User: The target is the bacterial toxin HigB-2: MLTFIELHPFATVRDKYLNDDEFAALQLYLTEHPDKGDVIPHSGGCRKLRWAIEGRGKRGGVRVIYFLRLNPGQIVLVTMYAKNVQENIDPKLLRRLKEVFENG

The starting minibinder is: NSEENFKKLKKFMKKLADKVAEEAEKRAEKMKSLKALEKLLTNVMNFPQNAKDVLDDAMENGADEEEIKKAMKKIKKAFEEFMKQ

Predicted complex (target, then binder):
């Protein structure tokens, strides 16, 4: 069974982008397809999922940043943002965050 | 013209956003706690969202030279607040 961990940056913006049903749909999708997000080069294994919210058209595109923990099977939700706000997050910031999360 | 003014504002925003990212990378290398890194990421994400809000307001108000100057000042202020943290 996969477990979801919401890091603070994700939790603070989630309600801006997703209602409860949309968040449940995202979680279900990642449960079935945990490796579907593109690996972000130089981020230490963080992934970017391009997520289209049903019924919101082209403007409903969000990016979900997450990574996987092997044993015990966790999906760590780092943050999210709309595609029209920014293109990418600095991979070295993500790498450091994941490194500290895993070693702390 | 207002199209050129808008492009100027977007270019200014991009330049400052790049500087925010560069500074955040330097700070992240020194941070040892998850809580500090989470706060840094949140602050980094706030700048482009604030800049987009300022851009949208300028567009609604007609994007003339005075509105663009006001927008640039607001974005610069947000940038300076990030740098002081």

Advisor: All structures and outcomes here are computed, not measured by experiment.

User: Binder Ala21, in helix 1, grazes target Asp90. How does A21N affect recognition?

Advisor: Predicted recognition improves, making this the incumbent. Asn21 also only grazes Asp90, so the contacts don't explain the gain.

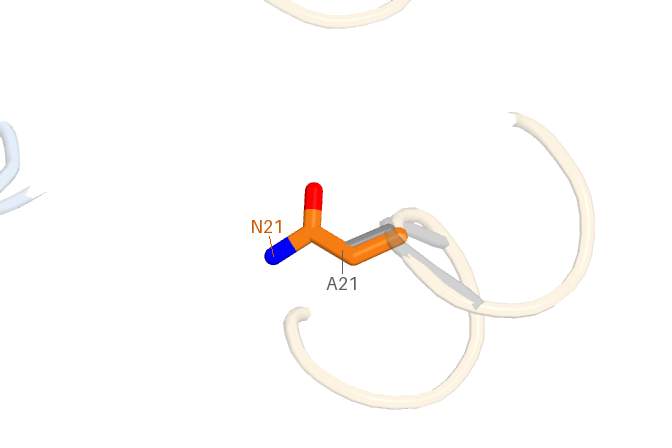
A21N, old side chain gray and new orange, with no target residue (otherwise blue) near enough to draw. Dashes in these pictures mark polar contacts in a single prediction; the discussion ignores those that don't recur across predictions.

User: In binder helix 2, Thr42 brushes target His8 and Pro9, while Gln49 hydrogen-bonds to target Lys16 and contacts Val85. Evaluate T42I+Q49T.

Advisor: It probably matches the incumbent, which stays. Ile42 fits closer against His8 and Pro9, but the shorter Thr49 loses the hydrogen bond, so the effects may cancel.

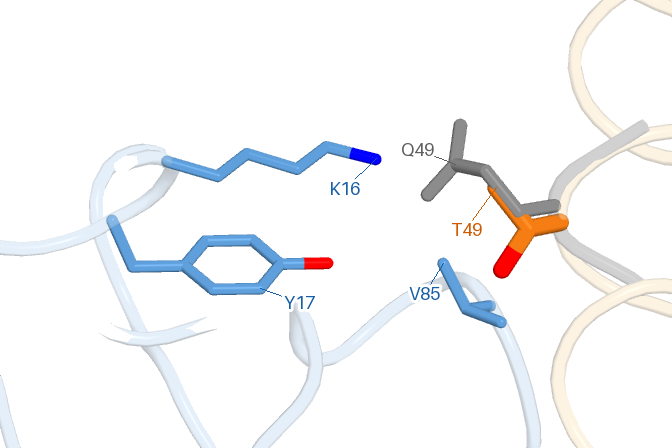
Q49T with target Lys16, Tyr17 and Val85.

User: Binder Leu41 nestles among target Pro9, Thr79, Leu93 and Leu97. Is binding preserved with L41V?

Advisor: Essentially, the predictions say, so Leu41 stays. Valine loses Leu97 but keeps the others, apparently enough for this hydrophobic patch.

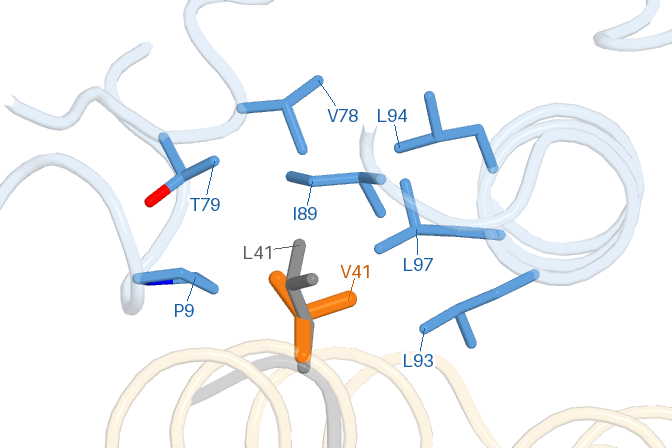
L41V with target Pro9, Thr79, Leu93 and Leu97.

User: Binder Glu25 forms a salt bridge with target Lys92 and lies against the like-charged Asp90. Is binding lost with E25D?

Advisor: No, predicted binding holds, and the incumbent stands. Asp25 still touches Lys92 without the bridge, suggesting that bridge contributes little.

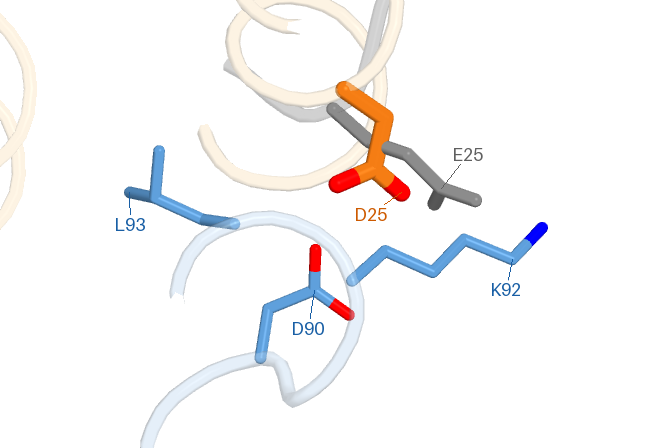
E25D with target Asp90, Lys92 and Leu93.

User: Binder Leu40 rests on target Leu93, beside Leu41's patch. Is L40F+L41F a weaker or stronger partner?

Advisor: Weaker, the model suggests. Phe41 reaches further, to target Val78, Ile89 and Leu94, but Phe40 loses Leu93 and other binder contacts shift. The rings may be too bulky together.

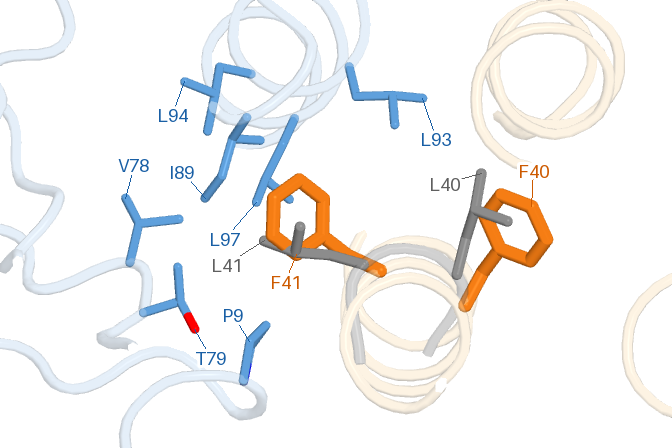
L40F+L41F with target Val78, Ile89, Leu93 and Leu94.

User: Binder Glu25 pairs with target Lys92, Ala28 hydrogen-bonds through backbone to target Arg96, and Leu34 covers target Leu97 and Phe101. How does E25R+A28F+L34V affect recognition?

Advisor: Predicted recognition suffers. Arg25 bridges to target Asp90 instead, Phe28 spreads over Lys92, Leu93 and Arg96 without the hydrogen bond, and Val34 trades Leu97 for Val100. Binder Leu40 and Leu41 also lose contacts, hinting at disturbed packing, though no swap is isolated.

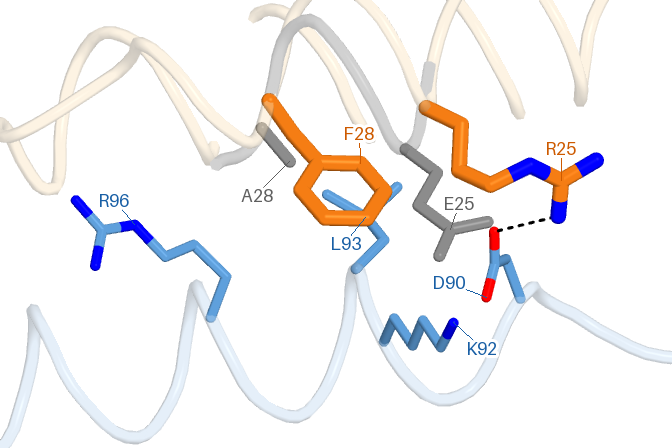
E25R+A28F with target Asp90, Lys92, Leu93 and Arg96.

User: In the binder's loop, Met31 makes a backbone hydrogen bond with target Arg96, and Ser33 skims target Val100. Binder Met45 contacts target Tyr81, Gln86 and Ile89. Evaluate M31F+S33A+M45A.

Advisor: It probably falls far below the incumbent. Phe31 and Ala33 make no lasting contact, Ala45 hardly reaches target Thr79, and binder Ala28 loses its bond to Arg96. Both the released arginine and the vacated space could matter.

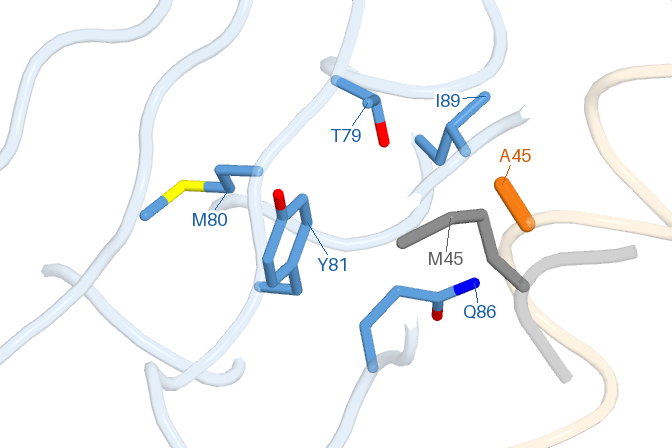
M45A with target Thr79, Tyr81, Gln86 and Ile89.

User: Binder Leu34 covers target Leu97 and Phe101, and Leu37 meets target Arg96, Leu97 and Val100. Is binding preserved with L34Y+L37N?

Advisor: No, predicted binding drops sharply. Tyr34 adds Val100, but Asn37 keeps only Leu97. A short polar side chain plausibly suits this greasy helix face poorly, though tyrosine may share the blame.

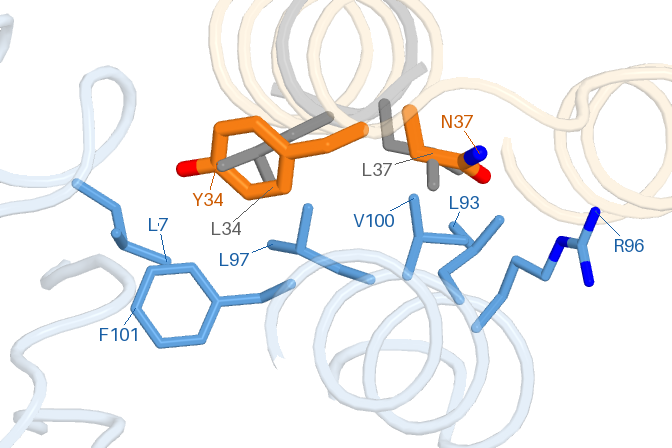
L34Y+L37N with target Arg96, Leu97, Val100 and Phe101.

User: Binder Glu38 lies against target His8 and Pro9, hydrogen-bonding to the His8 backbone. Is binding lost with E38W?

Advisor: Yes, predicted binding declines steeply. Trp38 touches both residues but loses the hydrogen bond, and binder Leu41 slips off target Leu97. The site seems to need a hydrogen-bond acceptor more than bulk.

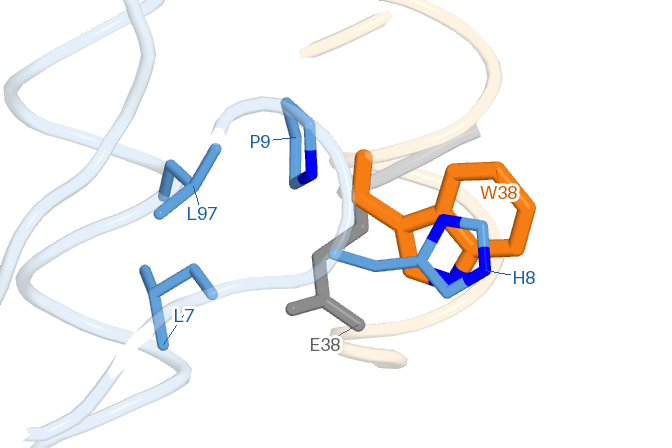
E38W with target His8, Pro9 and Leu97.

User: Binder Thr42 brushes target His8 and Pro9, Met45 contacts target Tyr81, Gln86 and Ile89, and Pro48 touches target Gln86. Is T42I+M45I+P48L weaker or stronger?

Advisor: Stronger, by prediction, and it becomes the incumbent. Ile42 meets target Pro9, Ile45 meets Thr79 and Ile89, and Leu48 meets Glu87. Binder Asn21 gains a hydrogen bond to target Asn88's backbone, while Gln49 loses its bond to Lys16. Snugger hydrophobic packing and removing a helix proline may help, but the credit can't be divided.

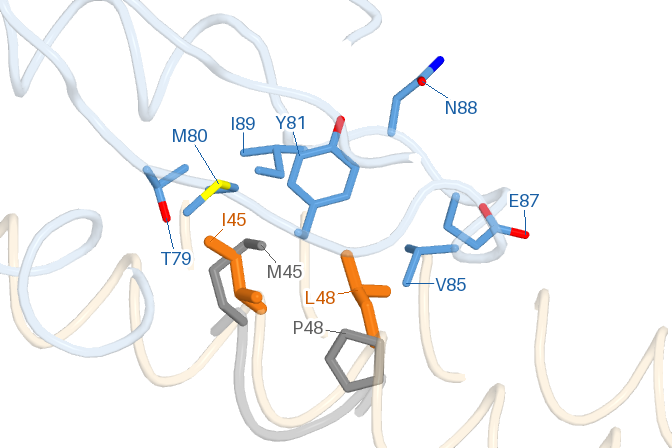
M45I+P48L with target Thr79, Glu87 and Ile89.

User: Binder loop residue Lys32 grazes target Arg96 and Val100. How does K32D affect recognition?

Advisor: Predicted recognition looks the same, so Lys32 stays. Asp32 forms a salt bridge with Arg96, perhaps too exposed to water to add much.

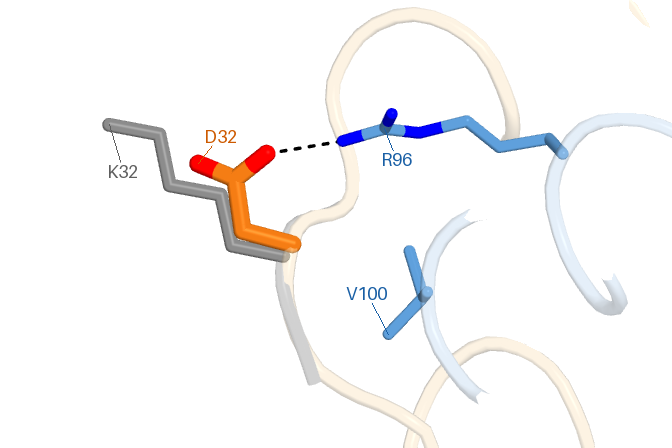
K32D with target Arg96 and Val100.

User: Binder Leu34 and Leu37 cover the target helix around Leu97, and Val44 skims target Leu93. Evaluate L34M+L37K+V44L.

Advisor: It probably does far worse than the incumbent, with no reliable binding arrangement predicted. Lys37 would put positive charge beside target Arg96 and hydrophobic Leu97, a plausible but unisolated cause.

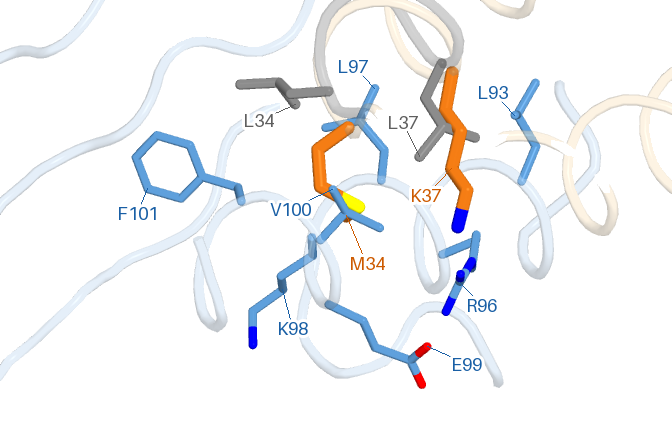
L34M+L37K laid onto the earlier design's pose, with target Arg96, Leu97, Val100 and Phe101.

User: Binder Met31 has its backbone hydrogen bond with target Arg96. Is binding preserved with M31S?

Advisor: Yes, in the model, and the incumbent stands. Ser31 keeps the bond, which evidently doesn't require methionine's side chain.

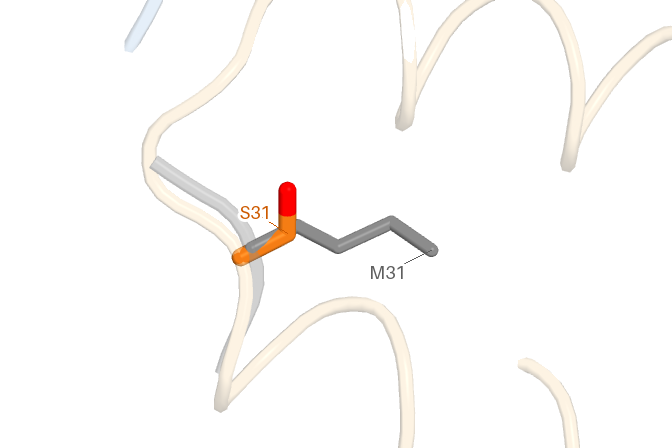
M31S, with no target residue near enough to draw.

User: Binder Lys32 grazes target Arg96 and Val100, while Ala36 has no regular target contact. Is binding lost with K32D+A36E?

Advisor: No, predicted binding is about level, and neither swap is kept. Asp32 again bridges to Arg96, while Glu36 finds no partner.

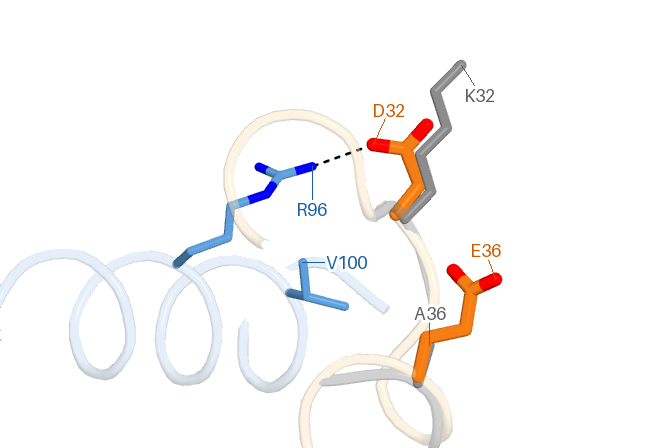
K32D+A36E with target Arg96 and Val100.

User: Binder Ile68, in helix 3, sits clear of the target. Is I68V weaker or stronger?

Advisor: Apparently neither, as modelled, so Ile68 stays. Val68 also stays off the interface, which likely explains it.

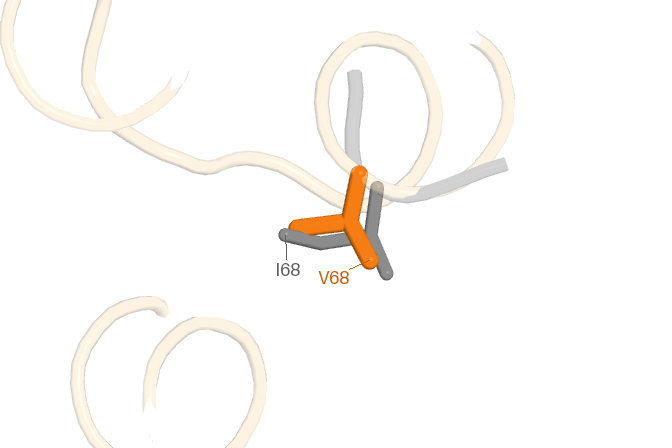
I68V, with no target residue near enough to draw.

User: Binder Lys52 touches target Asn84, and Lys77, in helix 3, has no lasting target contact. How does K52Q+K77A affect recognition?

Advisor: Predicted recognition improves, giving a new incumbent. Gln52 lies along target Asn84, Val85 and Gln86, hydrogen-bonding to the Gln86 backbone, and binder Gln49 bonds to target Ala82's backbone. Amides suit such exposed backbone. Ala77 touches nothing on the target, making Gln52 the likelier contributor, though it isn't tested alone.

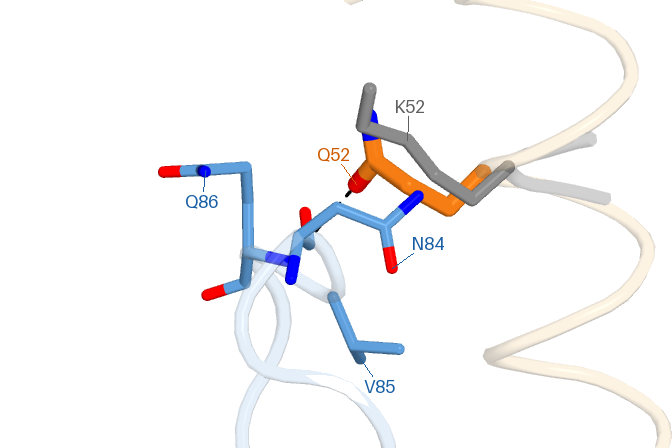
K52Q with target Asn84, Val85 and Gln86.

User: Binder Ala28 and Leu37 contact target Arg96, and Leu41 fills the patch around target Ile89, Leu93 and Leu97. Evaluate A28V+L37R+L41P.

Advisor: It probably trails the incumbent by far, and the model finds no dependable placement. Proline could kink binder helix 2, and Arg37 could repel Arg96, but their effects can't be separated.

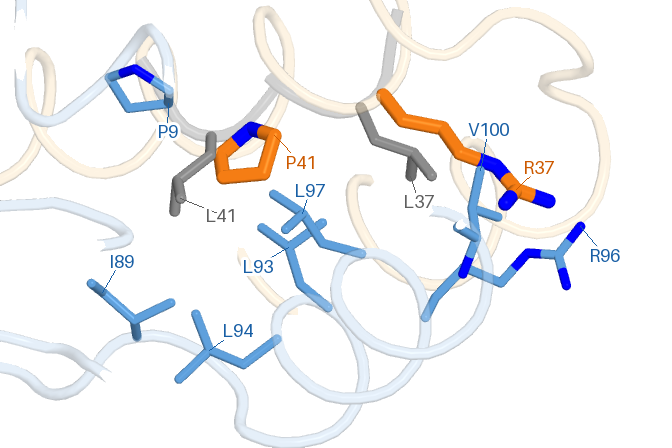
L37R+L41P laid onto the earlier design's pose, with target Leu93, Arg96 and Leu97.

User: Binder Met31 still bonds to target Arg96. Is binding preserved with M31S on this incumbent?

Advisor: Yes, predicted binding is essentially unchanged, so Met31 stays. Serine again retains the backbone hydrogen bond.

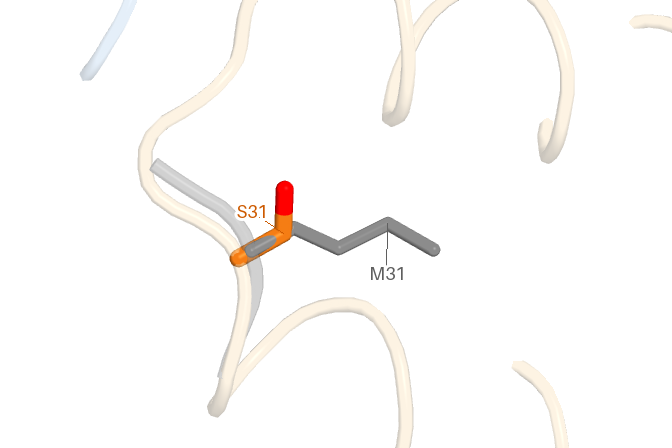
M31S, with no target residue close enough to show.

User: Binder Leu34 covers target Leu97 and Phe101, Leu41 fills its hydrophobic patch, and Gln52 follows target Asn84 to Gln86. Is binding lost with L34M+L41F+Q52N?

Advisor: Yes, predicted binding falls heavily. Met34 adds target Leu7 and Val100, Phe41 trades Thr79 for Val78, and Asn52 bonds to the Asn84 and Gln86 backbones. However, binder Leu40 loses target Leu93, and Gln49 loses Asn84 and Val85. Both Phe41 variants fare worse, suggesting crowding, though neither isolates it.

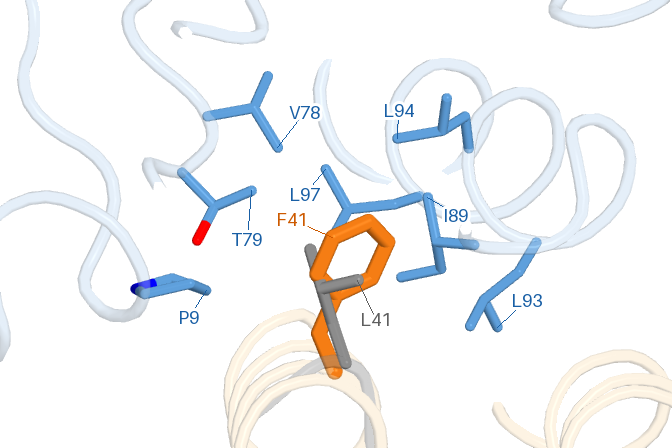
L41F with target Pro9, Val78, Thr79 and Leu93.

User: Which design is best overall?

Advisor: The incumbent carrying A21N+T42I+M45I+P48L+K52Q+K77A is predicted to bind far better than the start, with a confidently modelled interface: NSEENFKKLKKFMKKLADKVNEEAEKRAEKMKSLKALEKLLINVINFLQNAQDVLDDAMENGADEEEIKKAMKKIKAAFEEFMKQ

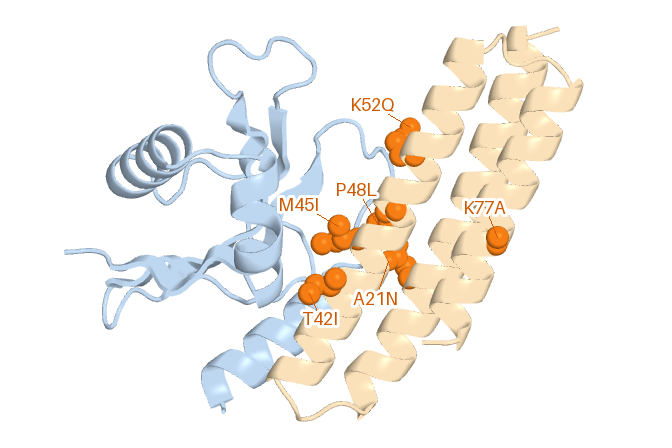
The final complex, target pale blue and binder pale orange, with side chains changed from the start as orange spheres.

User: What does this target want from a binder?

Advisor: The predictions favor a helix with a medium-sized aliphatic face. Binder Leu34, Leu37, Leu40 and Leu41 cover the target's Leu93 to Phe101 surface, while Ile42 meets target Pro9 and Ile45 meets Thr79 and Ile89. Valine is tolerated at 41.

Around that core, they favor hydrogen bonds involving backbone: binder Glu38 to target His8, Ala28 and Met31 to Arg96, Asn21 to Asn88 and Asp90, Gln49 to Ala82, and Gln52 to Gln86. Salt bridges from binder positions 25 and 32 seem to matter little.

They disfavor tryptophan at binder position 38. With less certainty, because these swaps come in groups, they also disfavor polar or charged residues at 37, aromatics at 28, 31, 34, 40 and 41, proline at 41, and alanine at 45.